The target was an ANTAR domain-containing protein from Streptomyces.

Target sequence: MTDNKDLLDEIAALQREVEQLRHALVSHAVVDQAIGVLRAVHGLDGQESWDVLQRVSQNTNVKLREVAEDVLRWAASGRLPDGIDPALREAVTAVDPTLRRPVLAPGHRGPRGTARPAPSGAEQWADGAATP

Starting minibinder: QFEVESETDTGFSSSLPVSGREVRVYVEKDDEDKNRFVLAIRVPKKEFSLEEQKEIWEFFDEAWDFAEELFGDVVISPVFEEEED

The predicted pose of the binder on its target:
């Protein structure tokens, strides 16, 4: 076996992997957190939340990282810059016009934020259908 | 690190690796509004995974900083174009 050469090749591969992971962690942290906020607030999935951030960045001419930071600040304090707020609302609608509009702004979280049972409404509109 | 491959009076271009693919980032003068520059990305027409899209925009933000230093405010317009073989 050529153990010494194989080990050097493995070390080099691991070093590249470590560098890629470090780059990804630094670059993704703010954006991934903002995606999480949009998922929680608007009920979007990850791709939809990303599409919202991209649209806001493009439509406001604000760097994507800055849009993500604004979303995080909004989650913490309830305030969005005046240009970002309308762009965010438009982007959510553009991603899926049937999506729920923001029911809760981050500064308006409600008593527990999320604990309501979903759809007794589904039972209501299934009133002519099989409601248990 | 972002590096400029070419620079002209109307813009610059650079190429950056993205998940094993080369992508090119361009700043070009806007044909329709001659007082603005367009920051664009030219990549093969393919669907990109969410992670690839994030990686592309990280490089785009770096190119944006560089373009602002050279050209002032730029209009971002991500364009995904088919490259020639």
């Amino acid at each position: 076996m050529t153990d010494n050469k194989d080990l050097l090749d493995e070390i080099a591969a691991l070093q590249r992997e470590v560098e890629q992971l470090r780059h990804a962690l630094v670059s993704h942290a703010v954006v991934d957190q903002a995606i999480g906020v949009l998922r929680a607030v608007h009920g979007l999935d990850g791709q939809e939340s990303w599409d919202v951030l991209q649209r806001v960045s493009q439509n406001t001419n604000v760097k994507l990282r800055e849009v993500a930071e604004d979303v995080l600040r909004w989650a913490a304090s309830g305030r969005l810059p005046d240009g970002i707020d309308p762009a965010l609302r438009e982007a959510v609608t553009a991603v899926d016009p049937t999506l729920r509009r923001p029911v809760l702004a981050p500064g308006h979280r409600g008593p527990r934020g999320t604990a309501r049972p979903a759809p007794s409404g589904a039972e209501q509109w299934a009133d002519g259908a099989a409601t248990p | 690190q972002f590096e400029v491959e070419s620079e002209t009076d109307t813009g610059f271009s650079s190429s950056l690796p993205v998940s094993g693919r080369e992508v090119r980032v361009y700043v070009e003068k806007d044909d329709e509004d001659k007082n603005r520059f367009v920051l664009a990305i030219r990549v093969p027409k393919k669907e990109f995974s969410l992670e690839e899209q994030k990686e592309i925009w990280e490089f785009f933000d770096e190119a944006w900083d560089f373009a602002e230093e050279l050209f002032g405010d730029v209009v971002i317009s991500p364009v995904f174009e088919e490259e020639e073989d």

All structures and binding effects described here were predicted by computer, and none was measured.

## Candidate 1: W64Y

The first replacement, W64Y, changed a tryptophan on the binder's first helix that rested against target residues N61, V62 and K63. It was expected to hurt binding. The candidate had no reliable placement on the target, suggesting that tyrosine's smaller, more polar ring could not cover this loop as tryptophan did. The starting design remained the running best.

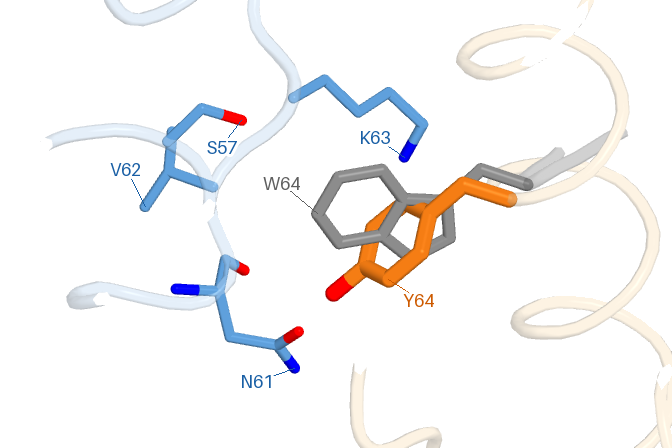
W64Y overlaid on the earlier pose, with the old side chain in gray, the new one in orange and target residues S57, N61, V62 and K63 in blue. In every panel, a dashed line is a polar contact in that particular model; a bond that most other predictions lack is treated as absent in the text.

## Candidate 2: P78I

On the binder's fifth strand, P78I replaced a proline that lay against target Q58. Predicted binding was about the same, so the replacement was not kept. I78 formed a backbone hydrogen bond to target Q58, while binder F12 and F66 picked up contacts with target I11 and L21, respectively. These additions brought no clear benefit.

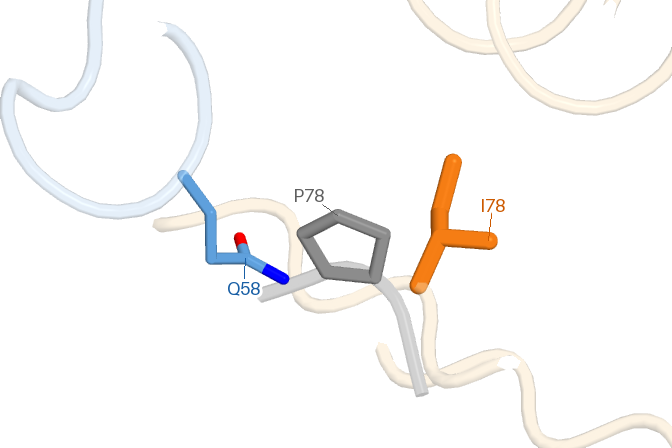
P78I beside target Q58, with the old binder overlaid on the new pose.

## Candidate 3: W64T

W64T put a small, branched residue in place of the binder tryptophan covering target N61, V62 and K63. The prediction was that this would hurt, and no dependable bound arrangement emerged. Threonine probably offered too little surface for that loop, and it is also a poor helix former.

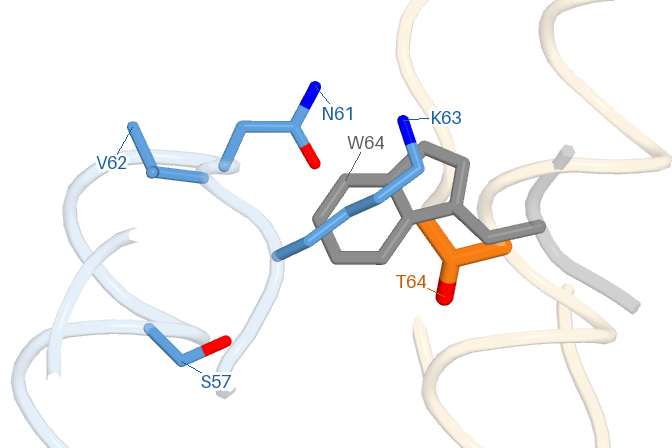
W64T on the earlier pose, near target S57, N61, V62 and K63.

## Candidate 4: D61Y

Binder D61, on the first helix, hydrogen-bonded to the backbone of target L64 and R65. Replacing it with tyrosine, D61Y, was expected to hurt, and left the binder's position uncertain. Aspartate's short, charged side chain is well suited to accepting hydrogen bonds from backbone amides, and a bulky ring probably could not reproduce that fit.

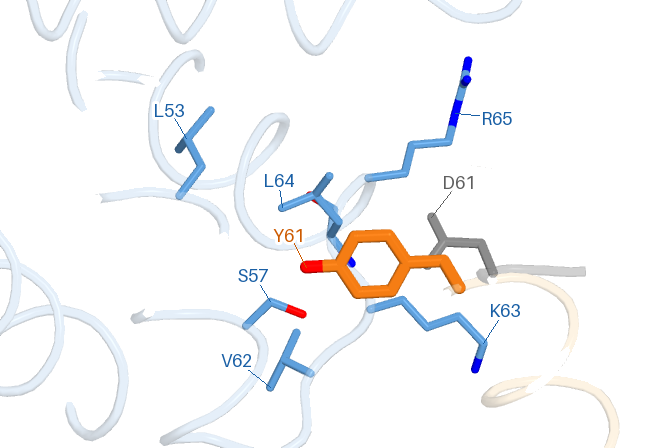
D61Y on the earlier pose, with target residues including K63, L64 and R65.

## Candidate 5: K54Q

K54Q removed the charge from a lysine on the binder's first helix that leaned on target H28 and W50 and formed a salt bridge with target D32. This was expected to hurt binding. No convincing complex was modelled, perhaps because glutamine gave up the salt bridge without offering better nonpolar packing in return.

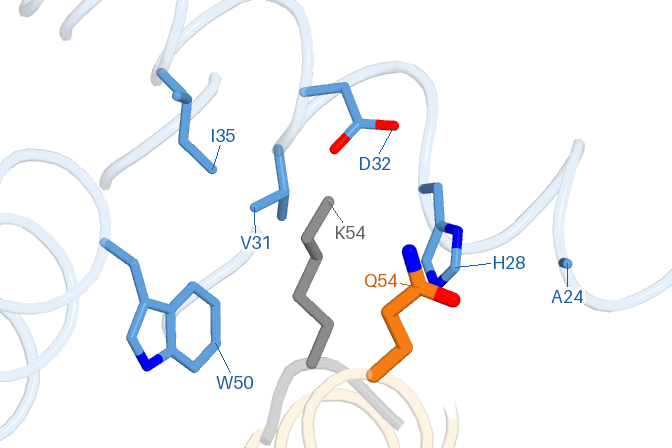
K54Q on the earlier pose, near target H28, V31, D32, I35 and W50.

## Candidate 6: K54R

K54R kept the positive charge of the same binder lysine, which sat against target H28, D32 and W50. Arginine was also expected to hurt, and the binder could not be placed with confidence. Charge alone was apparently not enough here, and arginine's broad, polar tip may have fitted the site poorly.

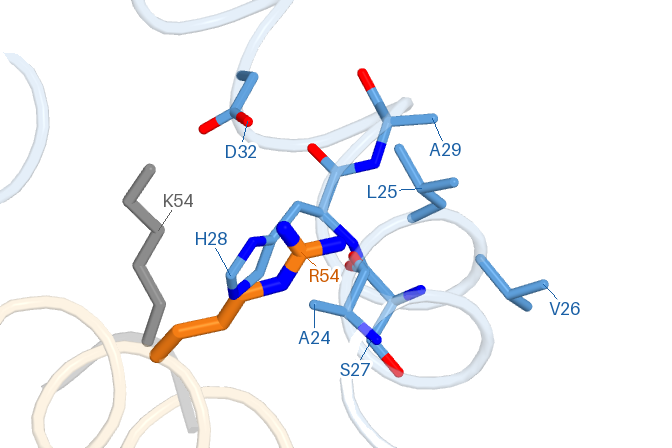
K54R on the earlier pose, near target A24, S27, H28 and D32.

## Candidate 7: D65A

Farther along the binder helix, D65A replaced an aspartate that formed a salt bridge with target K63. The change was predicted to hurt, and the way this candidate would dock was unclear. Alanine is very comfortable in a helix, so the missing charge pair was the likelier cause.

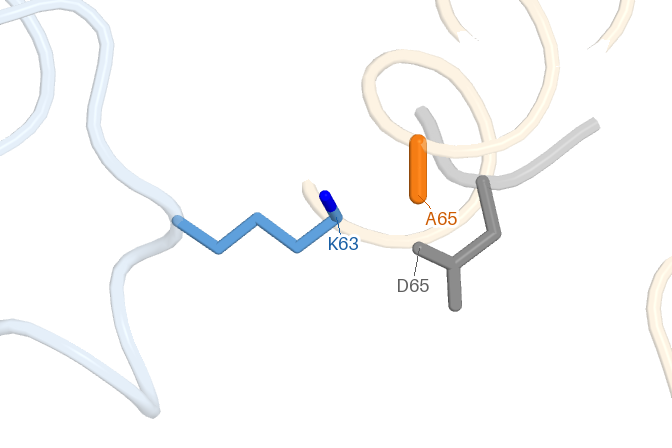
D65A on the earlier pose, beside target K63.

## Candidate 8: Q53Y

Q53Y changed a glutamine on the binder's first helix that hydrogen-bonded to target Q47 and W50 and also lay against the latter's ring. Tyrosine here was expected to hurt. With no trustworthy complex to inspect, one plausible explanation was that its rigid ring could not position a polar group where glutamine's amide had been.

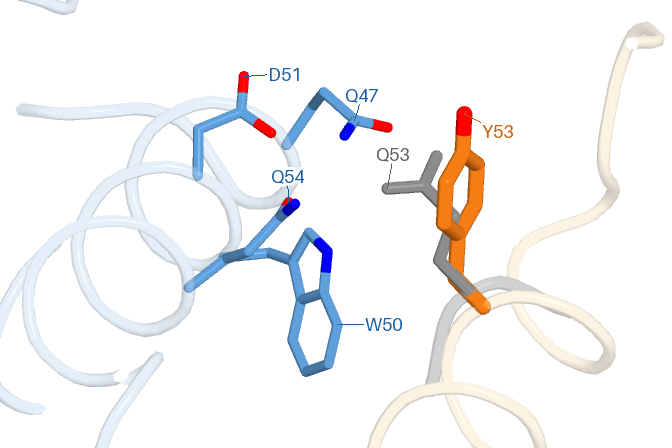
Q53Y on the earlier pose, with target Q47, W50, D51 and Q54.

## Candidate 9: L50Y

Binder L50, on the same helix, rested against target W50, and L50Y made it aromatic. The expected effect was to hurt binding, with no well-defined position for the binder. Tyrosine may have been too large or too polar for the space beside the target's tryptophan.

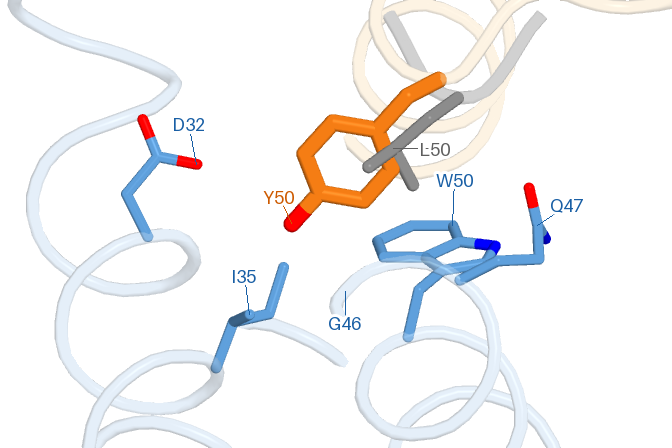
L50Y on the earlier pose, among target D32, I35, G46, Q47 and W50.

## Candidate 10: D65G

D65G removed the whole side chain of the binder aspartate paired with target K63. Like alanine, glycine was expected to hurt, and it gave no reliable docking. Losing the salt bridge was again a likely reason, possibly compounded by a more flexible helix. The starting design was still the running best.

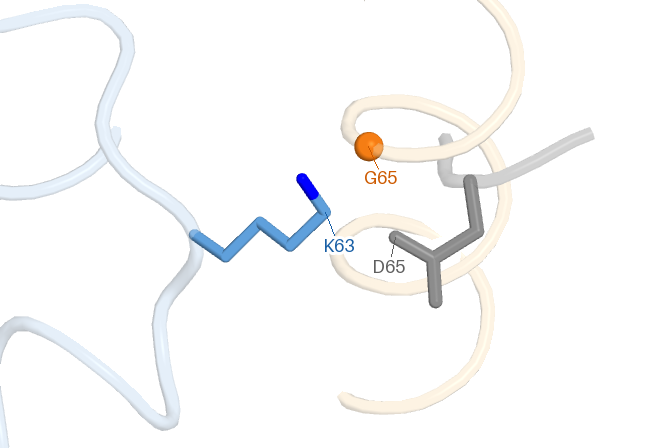
D65G on the earlier pose, next to target K63.

## Candidate 11: K54I

K54I put a branched hydrocarbon in place of the binder lysine that touched target H28 and W50 and paired with target D32. This replacement was expected to help, and the candidate became the running best.

The binder shifted, with I54 nestling against target H28, V31 and W50, and binder W57 gaining a contact with target S57. The salt bridge was gone, but compact nonpolar packing apparently more than paid for it. That would also explain the glutamine and arginine results, since both disturbed lysine's fit without supplying such packing.

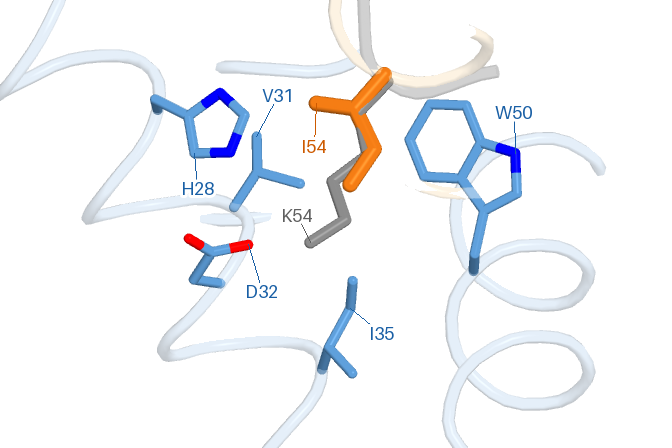
K54I among target H28, V31, D32, I35 and W50, with the old binder overlaid on the new pose.

## Candidate 12: E68K

With K54I carried forward, E68K reversed the charge of a glutamate on the binder helix that formed a salt bridge with target K63. The reversal was expected to hurt.

Binder K68 found no lasting partner, plausibly because target K63 repelled it. Although binder K45 gained a hydrogen bond to target Q54, binder W57 lost its contact with that residue. Binder E58 also came off target H28, and binder D61 lost its hydrogen bond to the backbone of target L64.

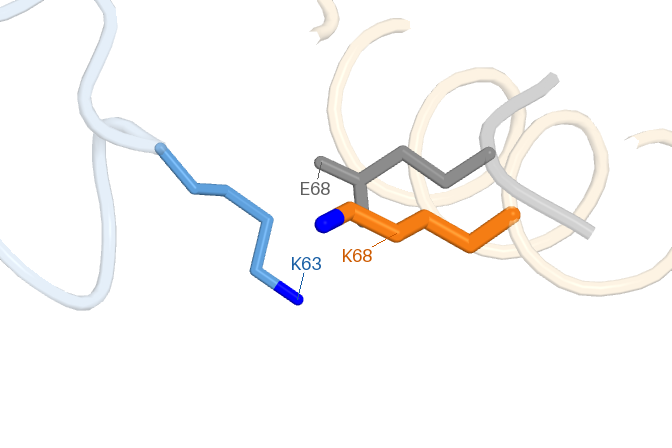
E68K beside target K63.

## Candidate 13: V38R

V38R changed a valine on the binder's fourth strand that had no consistent contact with the target. Predictions indicated that it would help, so it joined K54I in the running best.

R38 made no consistent contact either. The binder shifted, and its K45, L50 and W57 lost their respective interactions with target D51, Q47 and S57. The contacts did not explain the improvement.

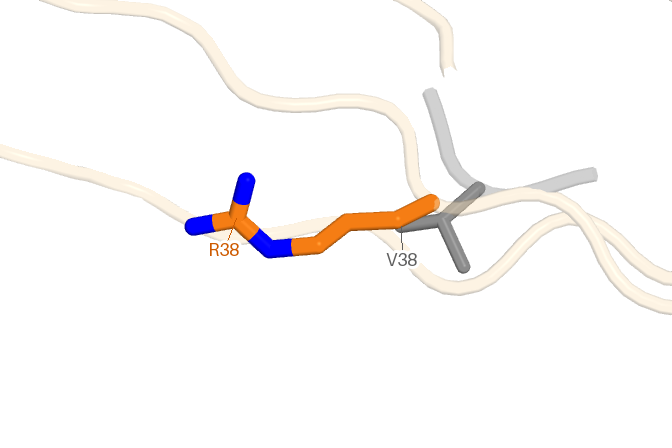
V38R, with no target residue close enough to be drawn.

## Candidate 14: D65Q

In the new running best, binder D65 formed salt bridges with target K63 and R65. D65Q swapped its acid for a neutral amide and was expected to hurt.

The binder moved, and Q65 only grazed target K63. A close approach between the negative charges of binder E51 and target D32 disappeared, but that relief was evidently insufficient. Together with alanine and glycine, glutamine suggested that this position needed a negative charge.

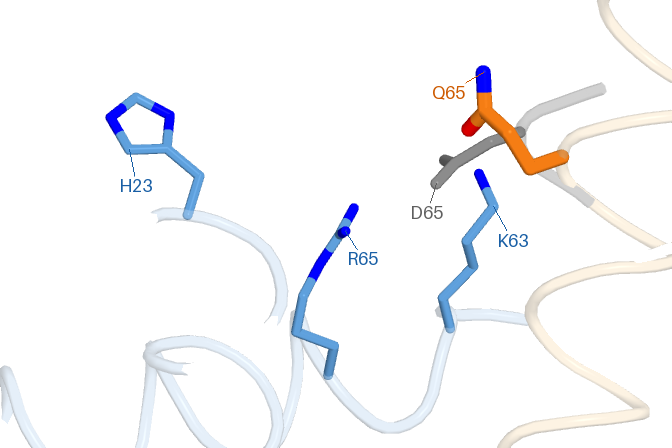
D65Q with target H23, K63 and R65.

## Candidate 15: F80L

F80L trimmed a phenylalanine on the binder's fifth strand that only brushed target Q58. It was expected to make little difference and was not carried forward. The binder shifted, but leucine made similarly faint contact with target Q58, suggesting that this position contributed little to the interface.

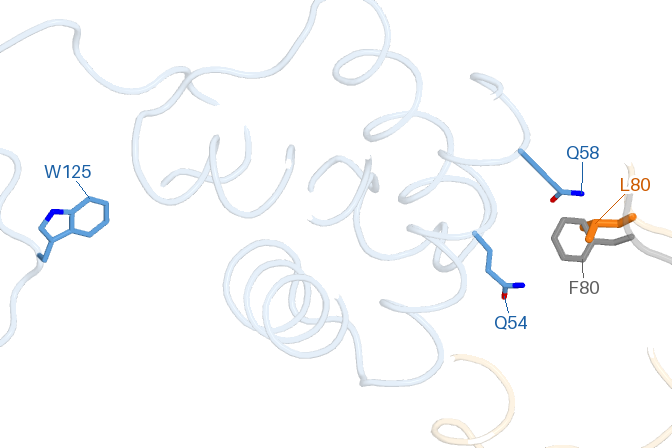
F80L near target Q54, Q58 and W125.

## Candidate 16: W64S

W64S substituted serine for the binder tryptophan lying across target N61, V62 and K63. This was expected to hurt binding severely.

S64 scarcely reached target K63, the binder moved, and its D61 lost the hydrogen bond to the backbone of target R65. Tyrosine, threonine and serine all pointed to the same inference: tryptophan's broad ring covered the target loop and may have steadied neighboring interactions.

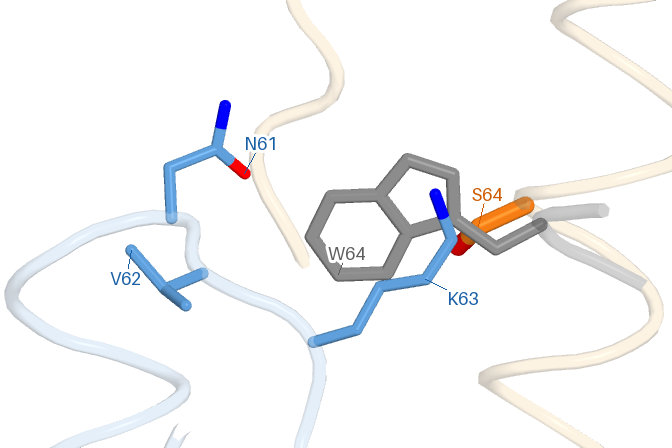
W64S beside target N61, V62 and K63.

## Candidate 17: E58L

E58L replaced a glutamate on the binder's first helix that lay against target H28 and hydrogen-bonded to both its side chain and its backbone. Leucine was expected to help, and this candidate became the running best.

The binder shifted, L58 settled against target S27, H28 and V31, and binder Q1 gained a contact with target L21. Sitting one helical turn from binder I54, the leucine probably extended the same nonpolar patch. Hydrogen bonds compete with water, so giving them up may have cost less than the packing gained.

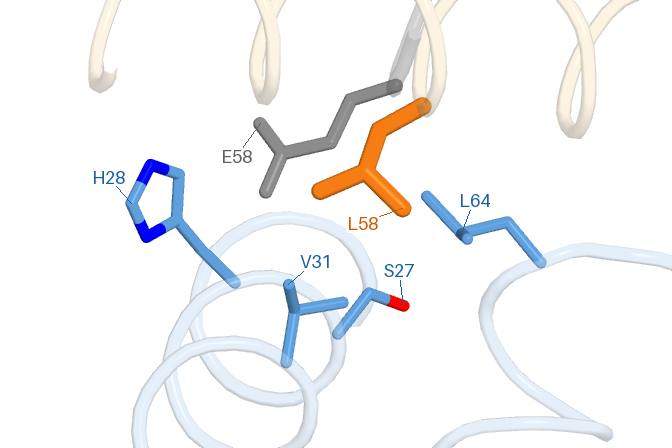
E58L with target S27, H28, V31 and L64.

## The design and its lessons

The best design overall was candidate 17, which carried K54I, V38R and E58L. Together, these replacements were expected to help binding greatly relative to the start, and the interface was modelled with confidence.

Final sequence: QFEVESETDTGFSSSLPVSGREVRVYVEKDDEDKNRFRLAIRVPKKEFSLEEQIEIWLFFDEAWDFAEELFGDVVISPVFEEEED

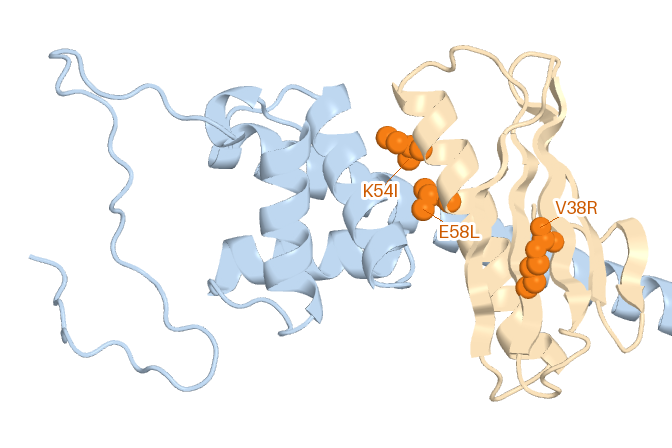
The whole final complex, with the target in pale blue, the binder in pale orange and the side chains that differ from the start as orange spheres.

The predictions favored a binder whose first helix carried most of the interface, with different chemistry along its length. Facing the target surface around H28, V31 and W50, they favored aliphatic side chains: binder L50, I54 and L58. At positions 54 and 58, these were preferred even at the price of a salt bridge or hydrogen bonds. Nearby, binder Q53 supplied an amide for target Q47 and W50. Binder W57 lay against target W50, Q54 and Q58, although it was never varied.

Facing the target stretch from N61 to R65, the predictions favored a large aromatic ring flanked by acids. Binder W64 covered the loop, D61 hydrogen-bonded to the target backbone, and D65 and E68 paired with target K63. On the binder's strands, the replacements at 78 and 80 mattered little, while R38 was favored for reasons the contacts did not reveal.

The binder changes to avoid, according to the predictions, were shrinking W64, removing the negative charge at 65 or reversing it at 68, placing tyrosine at 50, 53 or 61, and using glutamine or arginine at 54.